An arginine on one of the target's strands stands out in an otherwise largely hydrophobic site, formed by strands and neighbouring helices. The target is a ferrous iron transporter FeoA-like domain-containing protein from Eggerthellaceae, possibly just one domain of it, and the binder is a nanobody. All structures and binding effects here are computed, not measured, however believable they seem.

Target sequence: MGDEVMVLSEVKKNGVYHVKHLDGSDDLNRHLENLGFVPGESVTVVSRIAGNVIVNVKGSRVALSSELARNIVI

Starting nanobody sequence: QVQLQESGGGLVAAGGSLRLSCAASGNIASFISVGWYRQAPGKERELVASIQRNGQINYADSVKGRFTISRDNAKNTVYLAMASLKPEDTAVYYCAADVTLSPLELAGIYRLIQYWGQGTQVTVSS

Here is the predicted structure of the unmutated complex.
Amino acid sequence: MGDEVMVLSEVKKNGVYHVKHLDGSDDLNRHLENLGFVPGESVTVVSRIAGNVIVNVKGSRVALSSELARNIVI
Amino acid sequence: QVQLQESGGGLVAAGGSLRLSCAASGNIASFISVGWYRQAPGKERELVASIQRNGQINYADSVKGRFTISRDNAKNTVYLAMASLKPEDTAVYYCAADVTLSPLELAGIYRLIQYWGQGTQVTVSS
């Protein structure tokens, strides 16, 4: 069993996670980075429903759809 | 600006039932989420139950099967029906809502602001 990739849409528990990298298009990655989703940054998951997440990152409270959250590797 | 007002807390014997209400000044059908959190002394505030705008409901594992969240959009009110109450359910219960501050227009990302009520005490005696 090698290292398994886990994306933000797959988290099972609320809590603090850290960004490893982003897997989206260049435009999406740039927007996510501007919100604070950069390698090493803490992301606090505060609510989860069906892969959609509400998180705190860099002092902002943000709702992400599952489609976008799956681009954030943790 | 959204205001949230909880009511319905009190003292209840273990095994008993209680219904909390949260009246909102805004249109609750438009909130990204609305729900209930609780905080016991010395513990972190935890999510109890929430309803997303699309109607999806989430419960903390510790309350599944005992608590039921519902909303009445016409009355702008969210309810938490609590049954089979246990002493460990003793806490201050807060209504909270996540409301879009502004859409970011990149599909699926919303910047939010969170509003909180003042809390209502629930005490479950053994």

Numbering runs sequentially along each chain, not by an antibody scheme. Mutated residues always belong to the binder, and the residues they touch belong to the target.

At the start, the binder's CDR3 loop runs along a target strand, with backbone hydrogen bonds from Gly108, Tyr110 and Leu112 to the target's Ser65, Ala63 and Arg61, respectively. CDR2 rests on the target's Ile49. Mutations are in CDR3 unless noted, and each trial is built on and compared with the best design so far.

## Trial 1

What happens with tyrosine in place of Leu106, which touches His31, and threonine in place of Tyr110, which rests on Ala63 and bonds to its backbone?

Predicted affinity increases, and both mutations are kept. Tyr106 reaches Leu28 and Leu68 as well as His31, so its ring may cover the helices better. Thr110 gives up the packing but retains the backbone bond. Neither mutation can be credited alone.

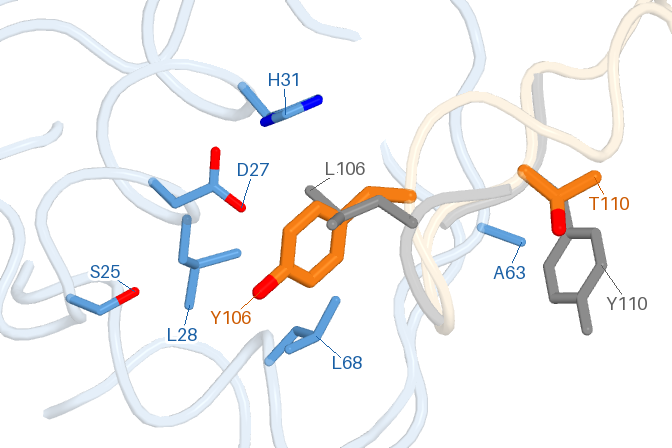
Tyr106 and Thr110 near the target's Leu28, His31, Ala63 and Leu68, with old side chains gray, new ones orange and target residues blue. Dashes in these pictures mark polar contacts in a single prediction; only those that persist from model to model count as bonds in the text.

## Trial 2

Glu105 grazes His31, Arg111 touches Leu35, and Leu112 lies against Ile54, Arg61, Val62 and Ala63. What follows from threonine in place of both Glu105 and Arg111, with tyrosine in place of Leu112?

Predicted affinity decreases sharply, and the mutations are dropped. No reliable binding arrangement emerges, so new contacts cannot be read. Tyrosine may be too bulky for the leucine's niche.

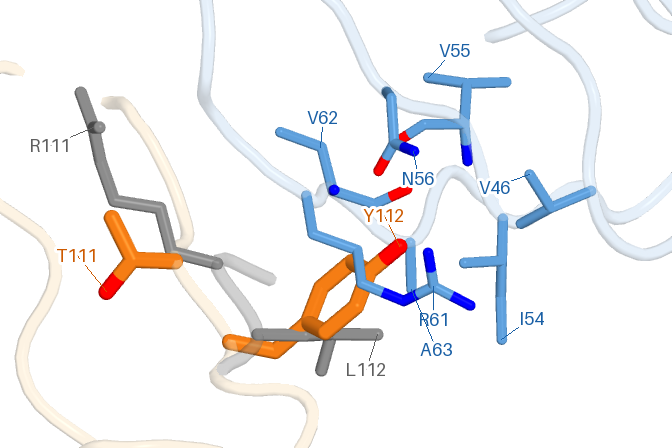
Tyr112 and Thr111, overlaid on the earlier pose, with the target's Ile54, Arg61, Val62 and Ala63.

## Trial 3

Asp98 forms a salt bridge with Arg61, while Tyr106 covers Leu28, His31 and Leu68. How does the binder fare with tyrosine in place of Asp98 and lysine in place of Tyr106?

Predicted affinity is much lower, with no dependable model of the complex, and neither mutation stays. Losing either the charge pairing or the aromatic cover could be responsible.

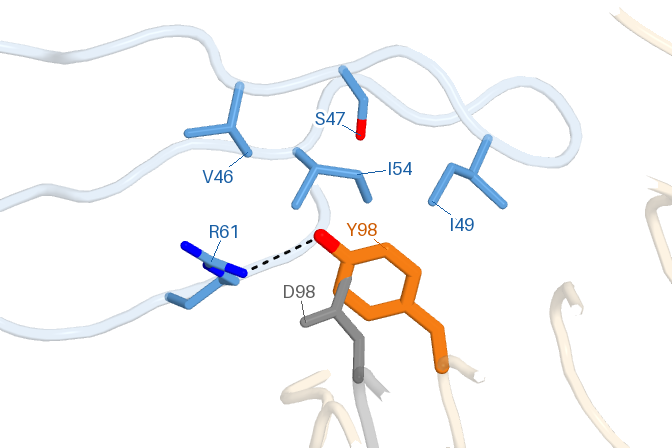
Tyr98 with the target's Ile49, Ile54 and Arg61.

## Trial 4

What about tyrosine in place of Asp98, the partner of Arg61, with leucine in place of Gly108 and proline in place of Thr110, which bond to the backbone of Ser65 and Ala63?

Predicted affinity decreases steeply, the binder's placement is uncertain, and the variant is discarded. Proline has no backbone NH to donate, so it may disrupt the strand pairing, though the other mutations could also hurt.

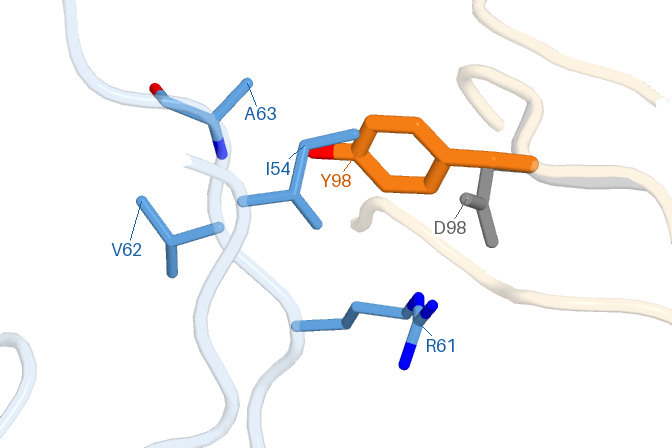
Tyr98, overlaid on the earlier pose, with the target's Ile54 and Arg61.

## Trial 5

Asp98 pairs with Arg61, Thr110 bonds to Ala63, and Arg111 touches Leu35. Where do phenylalanine in place of Asp98, valine in place of Thr110 and proline in place of Arg111 lead?

Predicted affinity is far lower, and all are rejected. No trustworthy complex is modelled. Phenylalanine cannot form the salt bridge, and proline may distort the paired stretch.

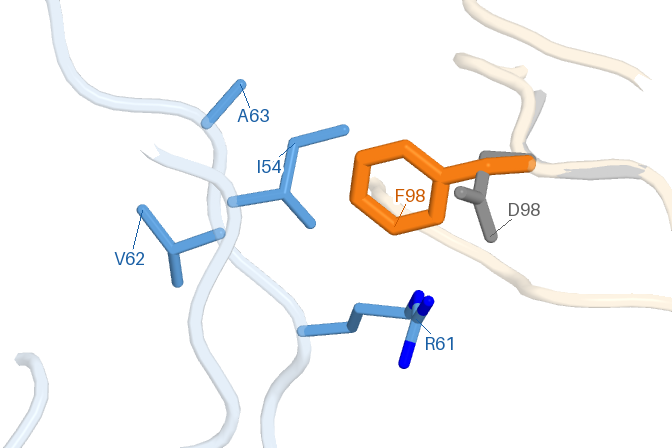
Phe98, overlaid on the earlier pose, with the target's Arg61 and Val62.

## Trial 6

Tyr106 and Arg111 both meet the target's helices, the first around His31 and the second at Leu35. What comes of asparagine in place of Tyr106 and tyrosine in place of Arg111?

A large decrease in predicted affinity rules the pair out, and the docking is unresolved. Small, polar asparagine is probably a poor cover for the target's leucines.

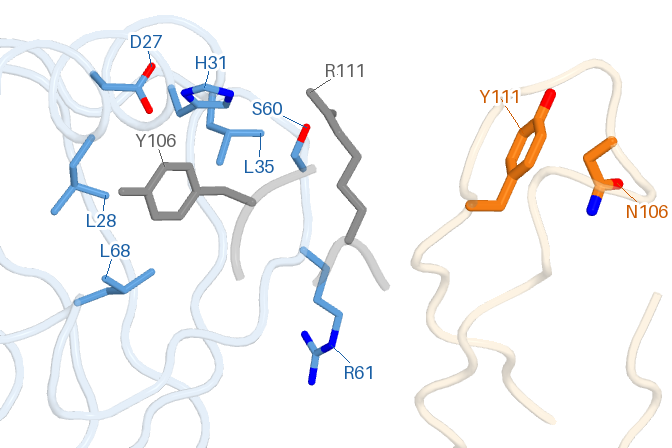
Asn106 and Tyr111, overlaid on the earlier pose, with the target's Leu28, His31, Leu35 and Leu68.

## Trial 7

Suppose asparagine in place of Tyr106, the ring against His31, is combined with proline in place of Thr110, the backbone partner of Ala63. What is the effect?

Predicted affinity is much lower, no convincing pose appears, and the design stays unchanged. Both mutations have appeared in other unfavorable combinations, but neither has been tested alone.

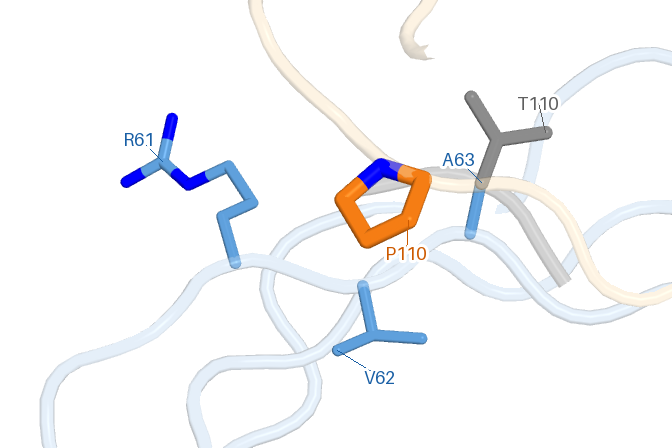
Pro110 beside the target's Arg61, Val62 and Ala63.

## Trial 8

Tyr106 lies on the helices, while Leu112 and Gln114 both touch Arg61. How does valine in place of Tyr106 perform alongside arginine in place of both Leu112 and Gln114?

Predicted affinity decreases greatly, leaving the interface undefined, and the variant is set aside. Added positive charge near the target's Arg61 may be repelled, and valine has less reach than tyrosine.

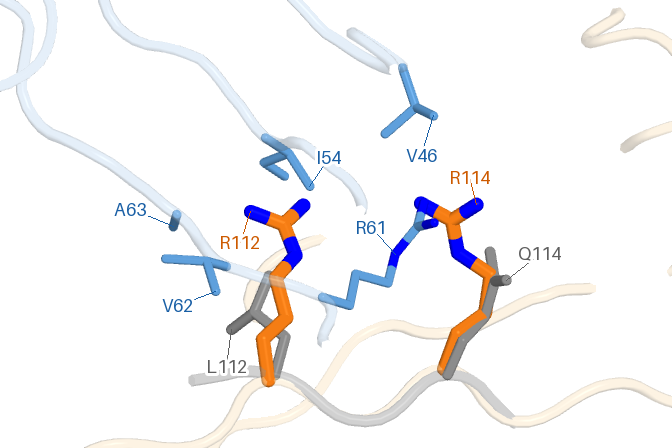
Arg112 and Arg114, overlaid on the earlier pose, with the target's Ile54 and Arg61.

## Trial 9

Gly108 bonds to the backbone of Ser65, and Gln114 leans on Arg61. What does serine in place of each do?

Predicted affinity is far lower, with no credible pose, so neither is kept. Glycine may allow a backbone shape or close approach that even serine hinders. Shortening Gln114 could also matter.

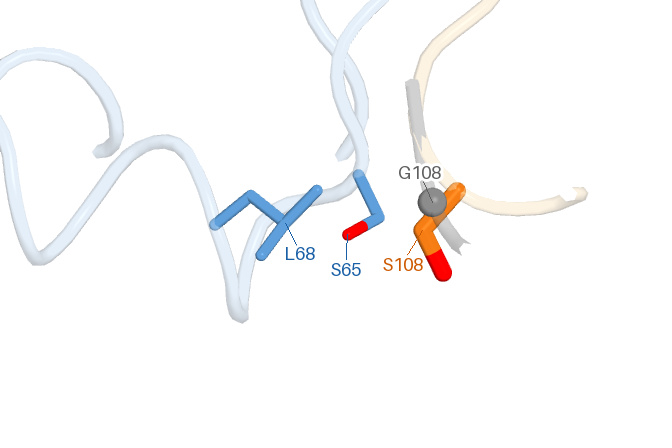
Ser108 near the target's Ser65 and Leu68.

## Trial 10

Glu105 brushes His31, and Leu112 and Gln114 flank Arg61. What results from serine in place of Glu105, phenylalanine in place of Leu112 and aspartate in place of Gln114?

Predicted affinity decreases markedly, the binding geometry is unclear, and the set is dropped. Aspartate might be expected to suit Arg61, but any benefit may be outweighed by crowding from the ring at 112.

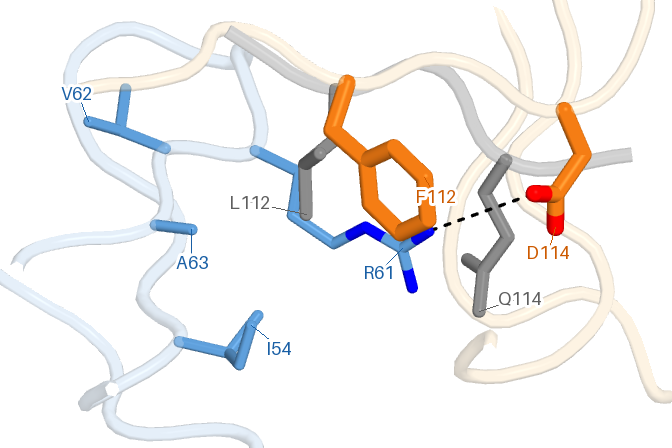
Phe112 and Asp114 with the target's Ile54, Arg61 and Ala63.

## Trial 11

Ala107 skims Leu68, Gly108 bonds to Ser65, and Arg111 meets Leu35. What happens with valine in place of Ala107, proline in place of Gly108 and histidine in place of Arg111?

Predicted affinity is much lower, and none is retained. Without a reliable pose the cause is uncertain, but rigid proline plausibly cannot follow glycine's backbone path.

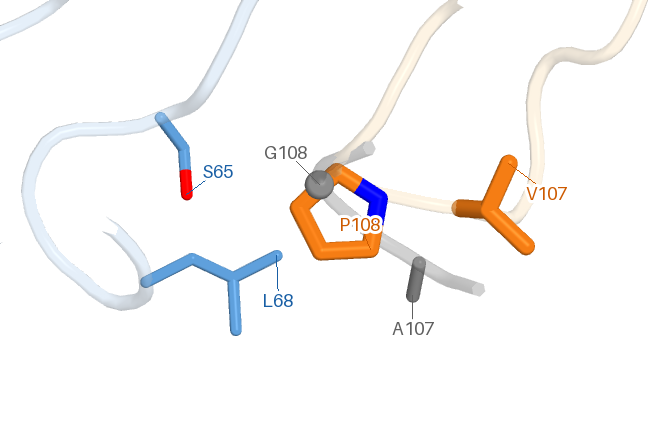
Pro108 and Val107 near the target's Ser65 and Leu68.

## Trial 12

Gln52 in CDR2 rests on Ile49, and Leu112 sits between Ile54 and Arg61. How do leucine in place of Gln52 and tyrosine in place of Leu112 fare?

Predicted affinity decreases sharply, no firm pose is found, and both are discarded. Every variant with a larger residue at 112 has fared this way, suggesting limited room, although each carries other mutations.

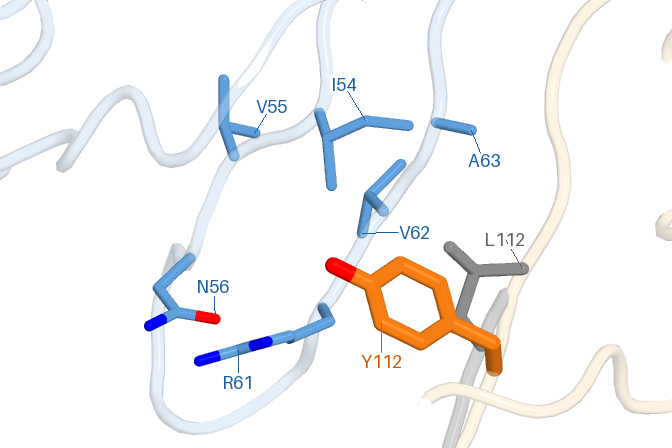
Tyr112 with the target's Ile54, Arg61, Val62 and Ala63.

## Trial 13

Ile32 in CDR1 grazes Ile54, Gln56 in CDR2 touches Ile49, and Glu105 brushes His31. What follows from phenylalanine in place of Ile32, alanine in place of Gln56 and lysine in place of Glu105?

Predicted affinity is higher, and this becomes the best design so far. Phe32 settles against Ile54 and Ala63, Ala56 still touches Ile49, and Lys105 forms a salt bridge with Asp27. Elsewhere, the binder's Tyr106 gains hydrogen bonds to Asp27 and the backbone of Leu28, and its Leu104 meets Leu35 as its Ile109 loses that contact. Fuller packing and complementary charge may both contribute.

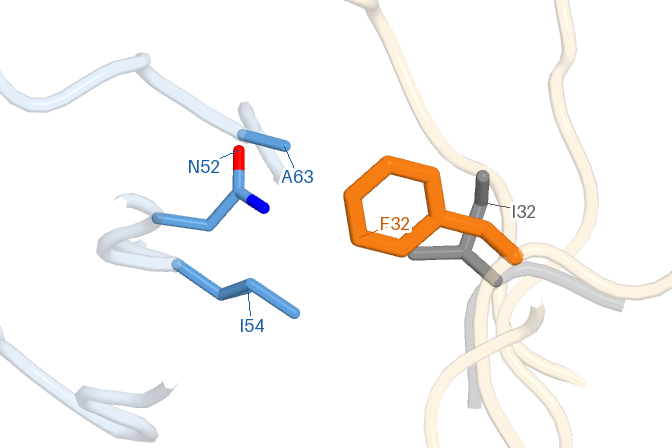
Phe32 with the target's Asn52, Ile54 and Ala63.

## Trial 14

Phe32 covers Ile54 and Ala63, Tyr106 hydrogen-bonds to Asp27 and Leu28, and Gly108 bonds to Ser65. What about threonine in place of Phe32, phenylalanine in place of Tyr106 and serine in place of Gly108?

Predicted affinity is far lower, the complex is poorly defined, and the mutations are rejected. Losing the ring at 32, the hydroxyl at 106 or the glycine could each contribute.

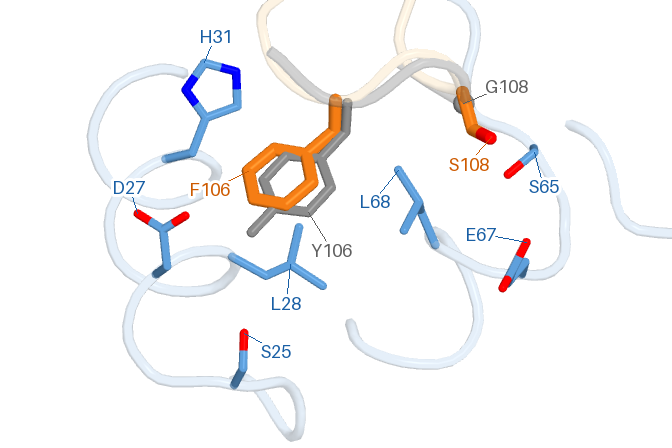
Phe106 and Ser108 with the target's Asp27, Leu28, His31 and Ser65.

## Trial 15

In CDR1, Ala29 has no lasting contact and Phe32 lies on Ile54 and Ala63, while Gln52 in CDR2 touches Ile49. What do serine in place of Ala29, tryptophan in place of Phe32 and serine in place of Gln52 bring?

Predicted affinity increases, and all three carry forward. Trp32 adds Ile49 and Asn52 to its contacts, Ser52 still touches Ile49, and Ser29 stays uninvolved. The binder's Asp98 loses its packing against Arg61 but keeps the salt bridge. The broader ring probably covers the strands better, perhaps given room by the smaller Ser52.

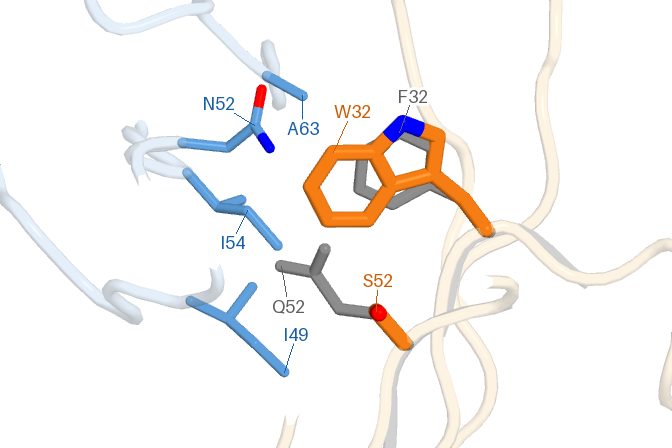
Trp32 and Ser52 with the target's Ile49, Asn52, Ile54 and Ala63.

## Trial 16

Lys105 pairs with Asp27, while Ala107 and CDR2's Arg53 make no steady contact. What comes of serine in place of Arg53, arginine in place of Lys105 and proline in place of Ala107?

Predicted affinity is lower, so the variant is not kept. Arg105 preserves the salt bridge, and the other two remain out of steady contact. The contacts do not explain the decrease.

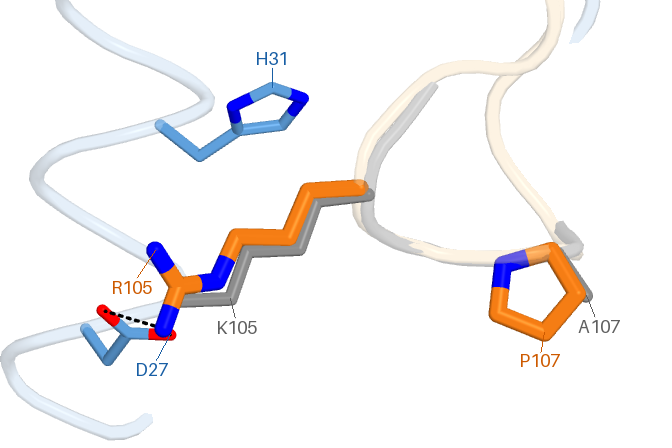
Arg105 and Pro107 with the target's Asp27 and His31.

## Trial 17

Asn54 in CDR2 has no lasting contact, Leu104 touches Leu35, and Lys105 pairs with Asp27. How do glycine in place of Asn54, proline in place of Leu104 and arginine in place of Lys105 perform?

Predicted affinity is higher, and the mutations are adopted. Arg105 keeps the salt bridge and also lies against His31, while Gly54 and Pro104 make no steady contact. The binder's Ile109 gains the target's Leu32, and its Leu112 loses the target's Ile54. Since Arg105 also appears in the previous trial, the gain may depend on glycine and proline shaping the loops.

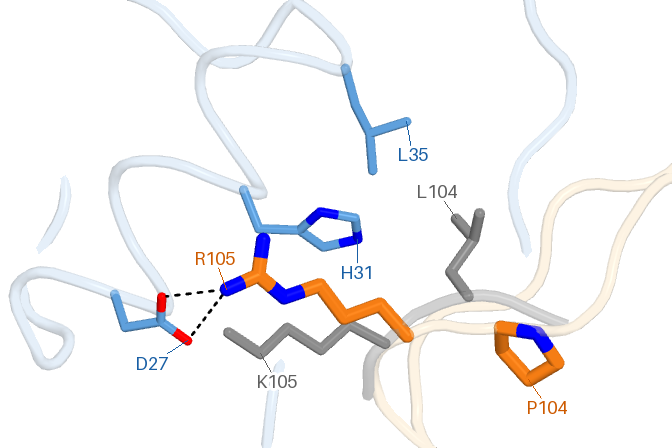
Arg105 and Pro104 with the target's Asp27, His31 and Leu35.

## Trial 18

Asn58 in CDR2 touches Ile49, Tyr106 bonds to Asp27 and Leu28, and Thr110 bonds to Ala63. What happens with threonine in place of Asn58 and leucine in place of both Tyr106 and Thr110?

Predicted affinity decreases greatly, with no dependable pose, and the variant is dropped. Leucine cannot make tyrosine's side-chain hydrogen bonds. Yet the starting design docks with Leu106, so that mutation alone may not explain the loss.

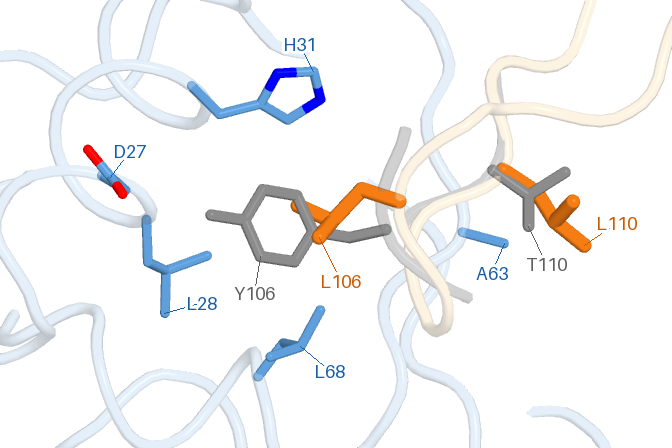
Leu106 and Leu110 with the target's Asp27, Leu28, His31 and Ala63.

## What the target wants

The best design overall comes from trial 17 and includes the mutations of trials 1, 13 and 15. Its predicted affinity is far higher than the starting design's, and its interface is modelled with confidence.

Final sequence: QVQLQESGGGLVAAGGSLRLSCAASGNISSFWSVGWYRQAPGKERELVASISRGGAINYADSVKGRFTISRDNAKNTVYLAMASLKPEDTAVYYCAADVTLSPPRYAGITRLIQYWGQGTQVTVSS

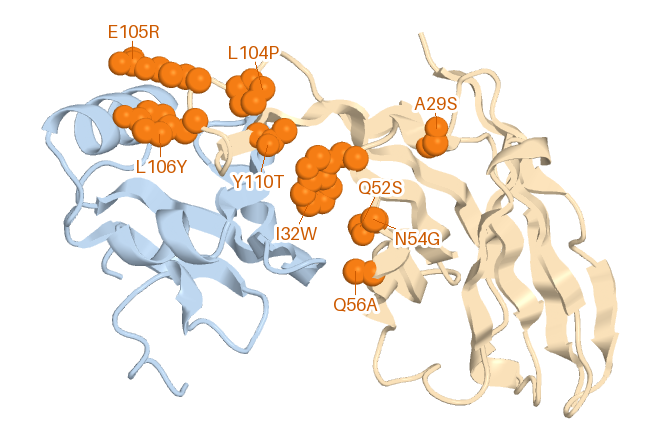
The final complex, with the target pale blue, the binder pale orange and side chains that differ from the start as orange spheres.

Because mutations always come in groups, single-position preferences are inferences. The predictions favor a CDR3 backbone paired with the target's Ser65, Ala63 and Arg61, with glycine at binder position 108, threonine at 110 and leucine at 112. The target's Arg61 is suited by the binder's acidic Asp98, with Gln114 alongside.

On the helices, they favor a positive side chain at binder position 105 for the target's Asp27, and tyrosine at 106 for both packing and hydrogen bonds. The binder's hydrophobic Ile109 sits against His31, Leu32, Leu64 and Leu68, and its Arg111 covers Leu35. On the strands, they favor a large aromatic at binder position 32 over the target's Ile49, Asn52, Ile54 and Ala63, with small Ser52 and Ala56 and the original Asn58 in CDR2 meeting the target's Ile49 and Ala50.

The predictions argue against replacing the binder's Asp98, Tyr106 or Gly108, enlarging its Leu112, adding positive charge beside the target's Arg61, or putting proline into the paired stretch of CDR3.